# Editing a minibinder against deoxyribose-phosphate aldolase

A loop proline is the landmark of this site on bacterial deoxyribose-phosphate aldolase. Its ring offers a small nonpolar surface amid charged side chains and exposed backbone. An 84-residue minibinder approaches the site with its first and third helices. All structures and binding effects described here are computed, and would need confirming by experiment.

Target sequence: MNRKELASRIDHTLLRPEAGEREIALFVEKAAPFGFATLCVPPCHVSFASRLLGSSKTLVSTVAGFPLGFHVPGVKLLEAKAAFDDGASEIDVVMNISRLKSGNARFVISEIGSIVRALPEAVIKVIIETHYLTGEEKLAALEAAVEAGADFVKTSTGFAPGGALASDVETLAIAAGGRILVKASGGIKTLNGALSMIQAGAARLGTSSGPAIIEEIKGRD

Starting binder sequence: ESFVEKTKKMIKKFEKLLEDTADINDKELKKLRFKFRETLESYKELFEKYEKSPSDELEEKIFKDFVDLRRLKIRIKLKVVELS

In silico complex, binder last:
């Protein structure tokens, strides 16, 4: 896998709550030449990051209901709409984990589905937070994301105690059966870590270490 | 922005994806594009019916085709990068 191919599968991410506009600007400037799929920034900085990227092919992505997912009805939809209007092309939405664990997959389907219907141009990824889920619950969350019309199921916020596991990515990818794509995120810091998630079946990676990972690849492109 | 306006916009974007990928000679991409074109025709036919006689049933069928098209679009774009 060459630099261009791997970079095109990376959402390079800065979501630290204390990162101000100066740090967002440096993040975008450093990342822009790498050809990442997206730069993922806090919702409140989407407009700023979009302006800084200008005509670059790299898209802006962000999060909604992040990181805990237990927002009241309609709040995630409002946040996702605002982020899209500000220039986000892809939005990673944390599912309501508590509702899923309570056996209420219908609630999760409805909440995510409302976002998909409202934002037909946006890529919607559902963060299920695998660290908090049993194997059976991971599959239930996957099926909810599929039924809701989401484009990806994503393993982790990066804010829970655990992150991406290749075994979880493999389980999700096999069960998805091509119906939905998998994004691996949380704790991916090295080229070997990134490649192991792709081998397990991830089509996208979320990482704050995008440039360092790409720079481990020797040679051009 | 209404459902009708959103759907018209998405049809144009889906058609552009077919135009932009027409010249790539790859077996897997051709299979993805064939399924995409087939689904797009269904989507357009259902939307035409909806415009004449709106119903919740038609809207749900349109949504199912729409979801299929979104997911196929992502797969097509990923394949194009792999081939470049």
């Amino acid at each position: 896998m060459n630099r261009k191919e791997l970079a095109s599968r990376i959402d390079h991410t800065l979501l630290r709550p204390e990162a101000g506009e100066r740090e967002i600007a440096l993040f975008v400037e450093k990342a822009a030449p790498f050809g990442f799929a997206t730069l993922c920034v806090p919702p409140c900085h989407v407009s700023f990051a979009s302006r800084l990227l200008g005509s670059s092919k790299t898209l802006v992505s962000t999060v909604a209901g992040f990181p805990l997912g237990f927002h009241v009805p309609g709040v995630k939809l409002l946040e996702a709409k605002a982020a899209f209007d500000d220039g986000a092309s892809e939005i990673d939405v944390v599912m309501n984990i508590s509702r899923l664990k309570s056996g209420n997959a219908r609630f999760v389907i409805s909440e995510i589905g409302s976002i998909v219907r409202a934002l037909p141009e946006a890529v919607i990824k559902v963060i299920i937070e695998t660290h908090y889920l049993t194997g059976e619950e991971k599959l239930a969350a996957l099926e909810a994301a599929v039924e809701a019309g989401a484009d990806f199921v994503k393993t982790s916020t990066g804010f829970a105690p655990g992150g991406a596991l290749a075994s979880d990515v493999e389980t999700l990818a096999i069960a998805a059966g091509g119906r939905i794509l998998v994004k691996a995120s949380g704790g991916i810091k090295t080229l070997n870590g990134a490649l192991s998630m792709i081998q397990a079946g991830a089509a996208r990676l979320g990482t704050s270490s995008g440039p360092a990972i790409i720079e481990e690849i020797k040679g051009r492109d | 922005e209404s459902f009708v306006e959103k759907t018209k916009k998405m049809i144009k974007k889906f058609e552009k994806l077919l135009e932009d990928t027409a010249d790539i000679n790859d077996k897997e991409l051709k299979k993805l594009r064939f399924k995409f074109r087939e689904t797009l025709e269904s989507y357009k036919e259902l939307f035409e019916k909806y415009e004449k006689s709106p119903s919740d049933e038609l809207e749900e069928k349109i949504f199912k085709d729409f979801v299929d098209l979104r997911r196929l679009k992502i797969r097509i774009k990923l394949k194009v990068v792999e081939l470049s």

Each mutant is made from, and compared with, the best design so far, called the baseline.

1. Checked in silico, leucine 78 to tyrosine looks like a wash. On the binder's third helix, Leu78 only grazes target Ala203. The larger tyrosine rests against target Arg9 and Ala203 and hydrogen-bonds to Arg204 and the Ala203 backbone. These added contacts do not explain the flat result, and the baseline stays.

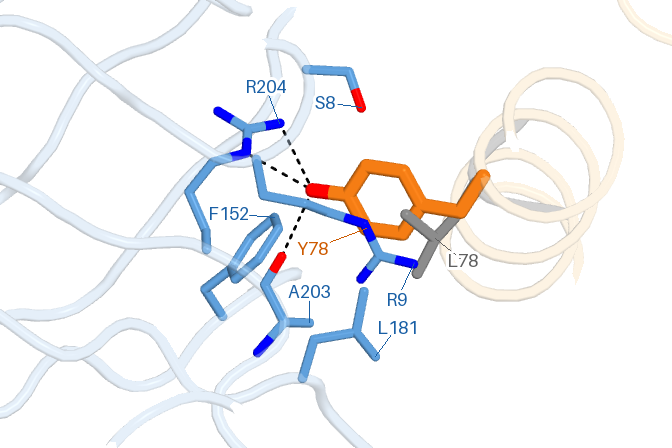
Leucine 78 to tyrosine, with the old side chain gray, the new one orange, and target residues including Arg9, Ala203 and Arg204 blue. Throughout, dashed lines are the polar contacts of just the one model drawn; the text follows the consensus of the predictions, so the two can differ.

2. Isoleucine 74 to tyrosine, with glutamate 82 to tryptophan, is predicted to impair binding. Both sit on the third helix. Ile74 covers target Val123, Asp151, Phe152 and Leu181; tyrosine keeps the last two and reaches Arg204. Trp82 trades a salt bridge with target Arg9 and a like-charge approach to Glu5 for packing against both and a hydrogen bond to Ser8. Binder Arg70 and Arg75 also lose bonds to the target backbone, so the added bulk may disturb the helix's seating. Neither edit is kept.

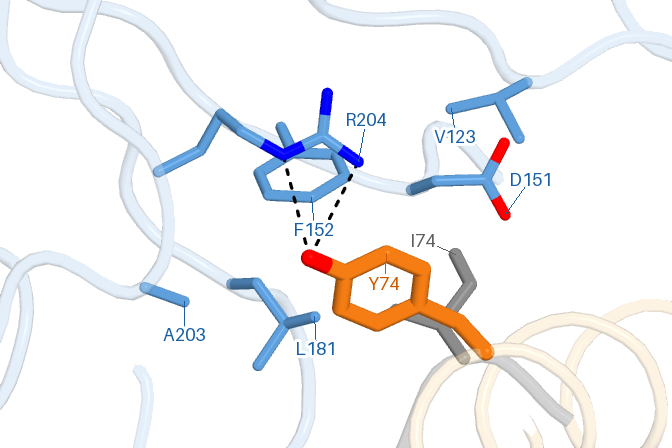
Isoleucine 74 to tyrosine, beside target Val123, Phe152, Leu181 and Arg204.

3. Binding-wise, the phenylalanine 63 to glutamate mutant is predicted to be severely impaired. The third-helix ring lies against target Val116 and Arg117, whereas glutamate hardly reaches Arg117. Hydrogen bonds from binder Lys6 and Ser84 also disappear. This patch seems to need nonpolar coverage more than a charge opposite to the arginine's, and Phe63 stays.

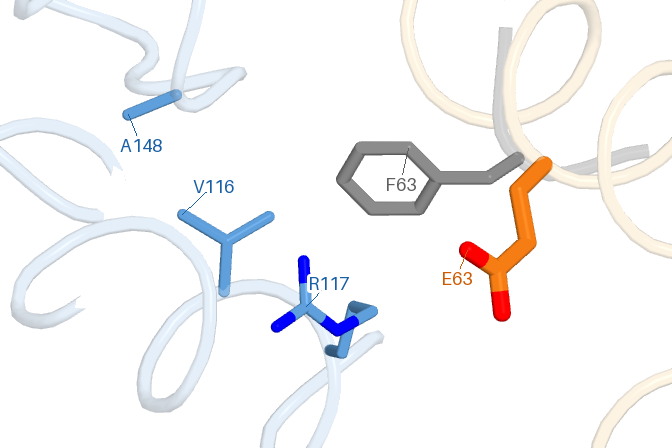
Phenylalanine 63 to glutamate, beside target Val116, Arg117 and Ala148.

4. Grafting arginine 70 to lysine and leucine 78 to tyrosine onto the baseline improves its predicted grip. On the third helix, Arg70 forms a salt bridge with target Asp151 and bonds to the backbone of Leu119, Pro120 and Ala122. Lysine keeps the bridge and the Ala122 bond, while binder Tyr78 repeats its earlier contacts. Since the tyrosine alone was neutral, the lysine appears to make the difference, by itself or in partnership with it. Both edits enter the baseline.

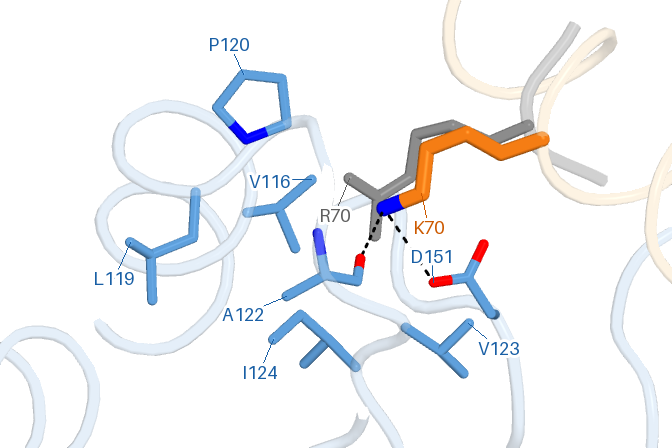
Arginine 70 to lysine, beside target Leu119, Pro120, Ala122 and Asp151.

5. Per the model, phenylalanine 63 to glutamate with valine 67 to histidine probably impairs recognition severely. In the baseline, Phe63 covers target Val116 and Arg117, and Val67, a helical turn along, sits against target Gly149. The mutant cannot be placed reliably, so its contacts are unknown. Glu63 was already damaging alone, leaving the histidine's effect unclear. Both edits are dropped.

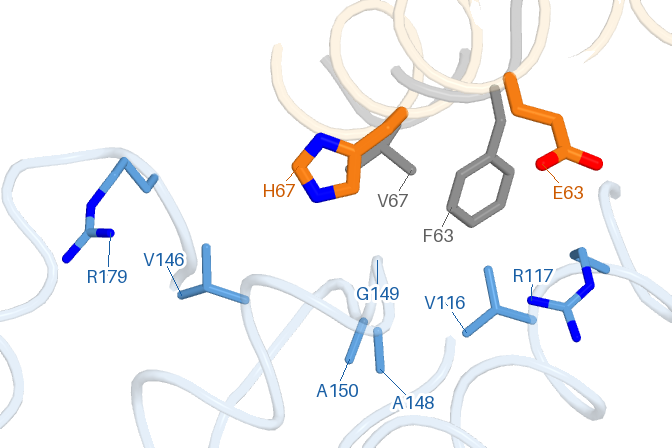
Phenylalanine 63 to glutamate and valine 67 to histidine, with target Val116, Arg117 and Gly149.

6. Against the baseline, tyrosine 78 to leucine with valine 81 to lysine is predicted to give a poorer binder. Leu78 gives up the contacts with target Arg9, Ala203 and Arg204 and merely brushes Leu181. Binder position 81, late in the third helix, makes only glancing contact either way. Binder Lys70 also loses its bond to target Ala122. The tyrosine may be useful in this background, although a share of the loss could belong to Lys81. The baseline stands.

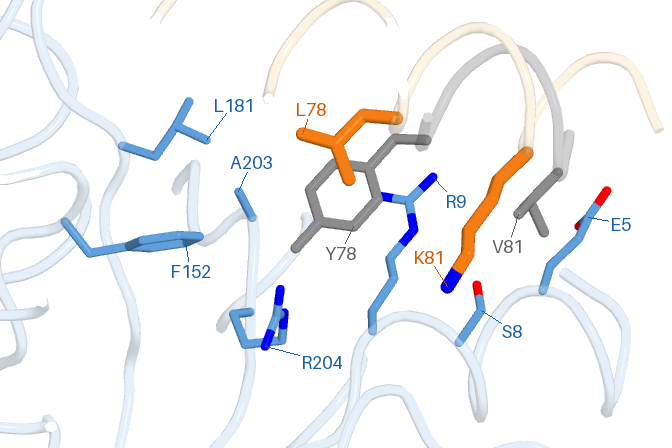
Tyrosine 78 to leucine and valine 81 to lysine, near target Ser8, Arg9, Ala203 and Arg204.

7. Checked in silico, lysine 70 to tyrosine looks like a major downgrade. The lysine engages target Asp151 and the Ala122 backbone, while the mutant has no dependable bound arrangement. A bulky, neutral ring presumably cannot replace an ammonium group between a carboxylate and a backbone carbonyl. Lys70 is retained.

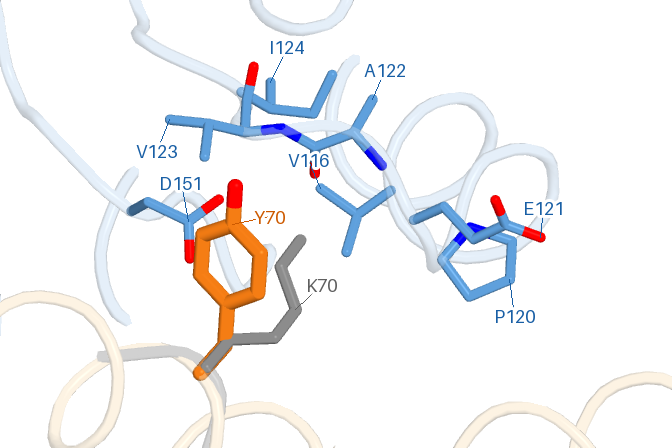
Lysine 70 to tyrosine, overlaid on the earlier design's pose, with target Pro120, Ala122 and Asp151.

8. Phenylalanine 66 to leucine is predicted to improve binding. Either side chain reaches from the third helix to target Pro120. With leucine, however, binder Lys70 also touches that proline and hydrogen-bonds to its backbone. The smaller residue may preserve the nonpolar contact while letting its neighbor settle against the loop. Leu66 joins the baseline.

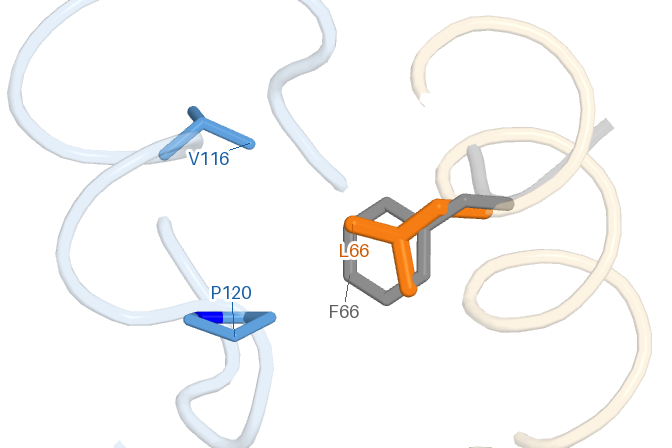
Phenylalanine 66 to leucine, beside target Val116 and Pro120.

9. Binding-wise, the mutant combining arginine 71 to tyrosine and arginine 75 to proline is predicted to be impaired. On the third helix, Arg71 bonds to the backbone of target Val146, Ala150 and Arg179; tyrosine lies along Gly178 to Leu181 without those bonds. Binder Arg75 engages target Gly178 and Leu181, but proline makes no lasting contact and may distort the helix. Binder Ile74 loses some packing too. Either edit could be responsible, and neither is kept.

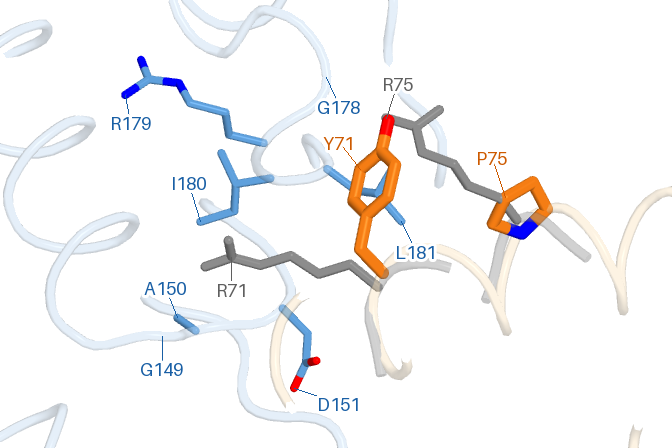
Arginine 71 to tyrosine and arginine 75 to proline, near target Ala150, Gly178, Arg179 and Leu181.

10. Grafting methionine 10 to tyrosine and glutamate 60 to glutamine onto the baseline greatly loosens its modelled grip. On the first helix, Tyr10 meets target Pro120 and Glu121 as methionine does, but nearby binder Lys6 loses hold of target Ala118 and Pro120. On the third helix, neutral Gln60 forfeits the salt bridge to target Arg117. Crowding and lost charge pairing are both plausible causes, and both edits are discarded.

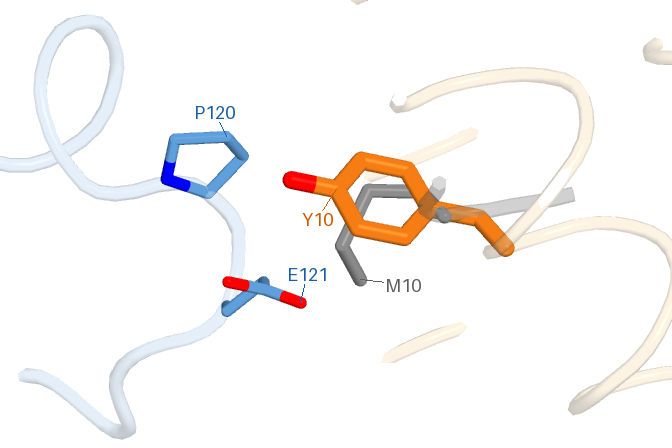
Methionine 10 to tyrosine, beside target Pro120 and Glu121.

11. Per the model, arginine 75 to leucine probably enhances recognition. Leucine surrenders the backbone bond to target Gly178 and only skims Leu181. Binder Arg71 takes over both contacts, releasing the backbone of target Val146 and Ala150. Two arginines a turn apart may have been competing for the same stretch of target, so the benefit is plausibly indirect. Leu75 is carried forward.

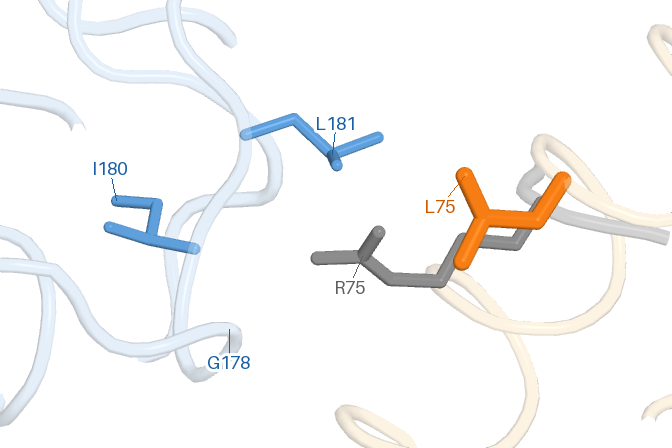
Arginine 75 to leucine, beside target Gly178, Ile180 and Leu181.

12. Against the baseline, phenylalanine 63 to tyrosine with leucine 75 to arginine is predicted to give a far poorer binder. Phe63 now spans target Val116, Arg117, Ala148 and Gly149; tyrosine keeps only Arg117, adding a bond to its backbone. Binder Arg75 reclaims target Gly178, and binder Arg71 returns to its former partners. The loss is larger than the previous gain, suggesting that the added hydroxyl also suits this patch poorly. Neither edit is adopted.

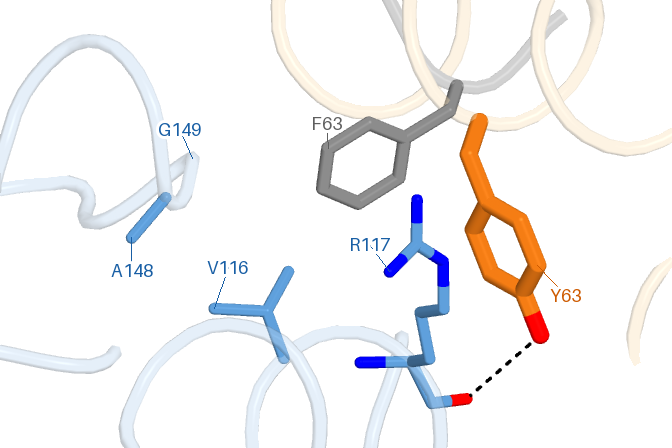
Phenylalanine 63 to tyrosine, beside target Val116, Arg117, Ala148 and Gly149.

13. Checked in silico, methionine 10 to leucine looks like an even trade. Both residues lie against target Pro120 and Glu121, although binder Lys13 loses its packing against the glutamate. A nonpolar side chain of similar size apparently serves about as well here. The baseline keeps Met10.

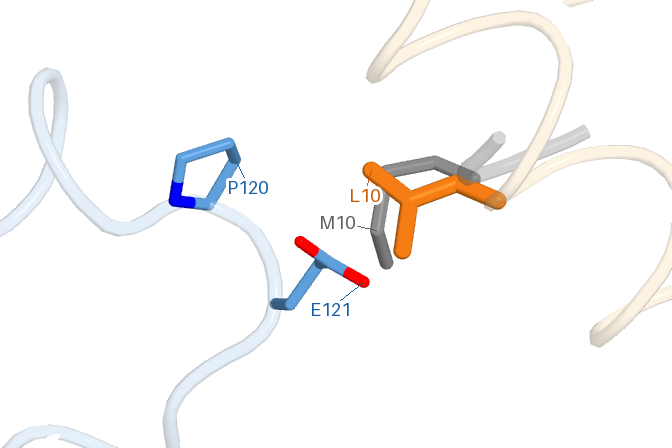
Methionine 10 to leucine, beside target Pro120 and Glu121.

14. Lysine 13 to isoleucine is expected to make no real difference to binding. This first-helix position still touches target Glu121 but no longer forms a salt bridge with it. Water competes for charged groups, which may explain why this pair seems to contribute little. Lys13 remains.

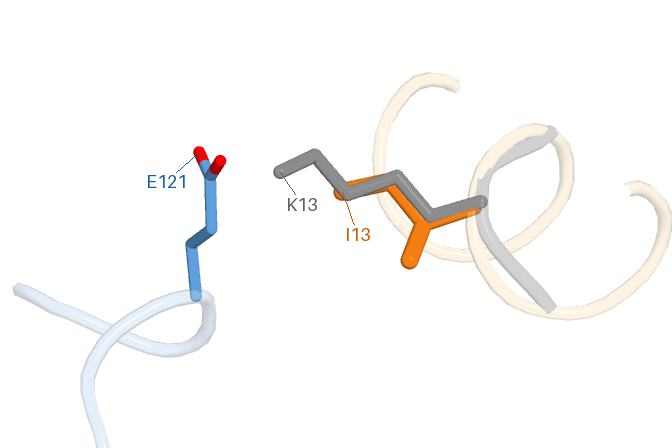
Lysine 13 to isoleucine, beside target Glu121.

15. Binding-wise, the mutant with glutamate 60 to glutamine and arginine 71 to isoleucine is expected to be badly impaired. Glu60 pairs with target Arg117, while binder Arg71 bonds to the backbone of target Gly178 and Arg179. No trustworthy placement emerges for the mutant. Glutamine lacks the charge and isoleucine the side-chain hydrogen-bond donors, but their effects cannot be separated. The baseline is unchanged.

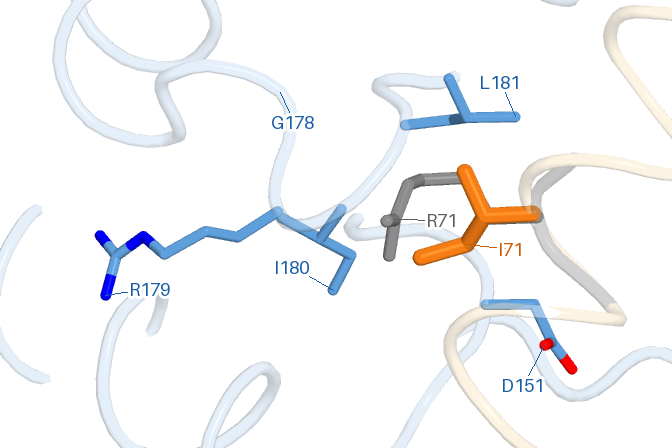
Arginine 71 to isoleucine, overlaid on the earlier design's pose, with target Gly178, Arg179 and Leu181.

16. Grafting serine 84 to tyrosine onto the baseline leaves its predicted grip about the same. The binder's terminal residue loses a side-chain hydrogen bond to target Lys4 but keeps the one made by its own backbone. The side chain seems to matter little at this loop end, and Ser84 stays.

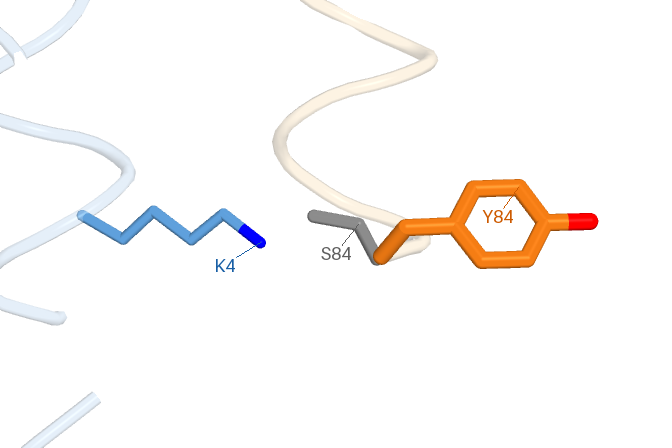
Serine 84 to tyrosine, beside target Lys4.

17. Per the model, glutamate 60 to methionine with lysine 70 to methionine probably does great harm to recognition. The original residues form salt bridges with target Arg117 and Asp151, respectively, and the lysine also bonds to the backbone of target Pro120 and Ala122. The mutant's position on the target is unresolved. Methionine offers length without charge, a likely drawback at either site, and both edits are set aside.

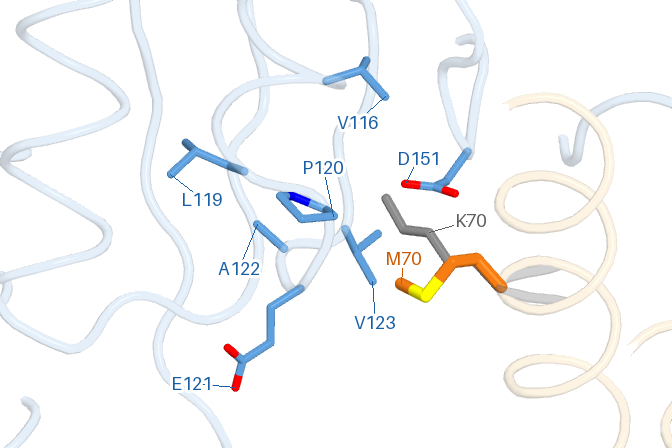
Lysine 70 to methionine, overlaid on the earlier design's pose, with target Pro120, Ala122 and Asp151.

18. Against the baseline, valine 67 to serine with lysine 70 to methionine is predicted to give a much poorer binder. The binder adopts a different pose. Ser67 leaves target Gly149 for faint contact with Gly178 and Leu181. Binder Met70 lies against target Asp151, Arg179 and Leu181 without the lysine's salt bridge or backbone bonds. This fits an anchoring role for the positive charge, though the serine may contribute to the shift. Neither edit is kept.

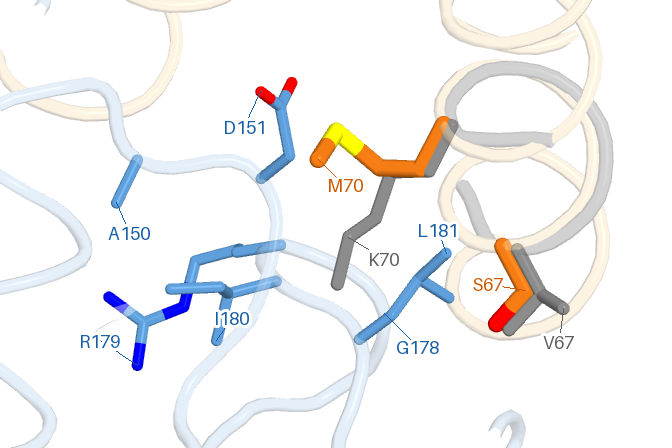
Lysine 70 to methionine and valine 67 to serine, with the old binder overlaid on the new pose, near target Asp151, Gly178, Arg179 and Leu181.

The best design is mutant 11, which carries phenylalanine 66 to leucine, arginine 70 to lysine, arginine 75 to leucine and leucine 78 to tyrosine. It is predicted to bind far better than the starting design, and its interface is modelled with confidence.

Final binder sequence: ESFVEKTKKMIKKFEKLLEDTADINDKELKKLRFKFRETLESYKELFEKYEKSPSDELEEKIFKDLVDLKRLKILIKYKVVELS

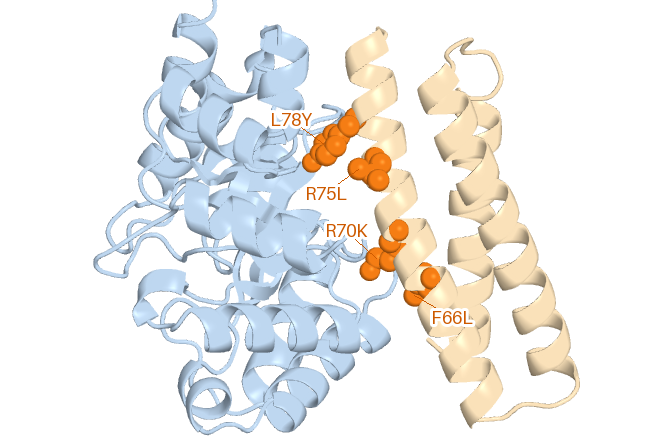
The whole final complex, with the target pale blue, the binder pale orange, and side chains that differ from the start as orange spheres.

The predictions favor a binder whose third helix carries most of the interface. They favor phenylalanine at position 63, over target Val116 and Arg117, and leucine at 66, against target Pro120. Position 70 does best with lysine, which pairs with target Asp151 and donates hydrogen bonds to the loop backbone. Arginine at 71 reaches the backbone of target Gly178 and Arg179 when position 75 holds leucine. Support for Glu60 opposite target Arg117, for compact nonpolar residues at binder positions 67 and 74, and for Tyr78 beside target Ala203 and Arg204 is less direct, because it comes from paired edits.

The modelled interface tolerates leucine at binder position 10, isoleucine at 13 and tyrosine at 84. The predictions argue against a charged or more polar residue at 63, against removing the charge at 70 and, more tentatively, against removing it at 60 or 71, adding bulk at 74 or placing proline in the third helix. They also favor judging a side chain together with its neighbors, since the leucines at 66 and 75 add no target contacts of their own, yet each accompanies a new backbone bond from a basic residue one turn away.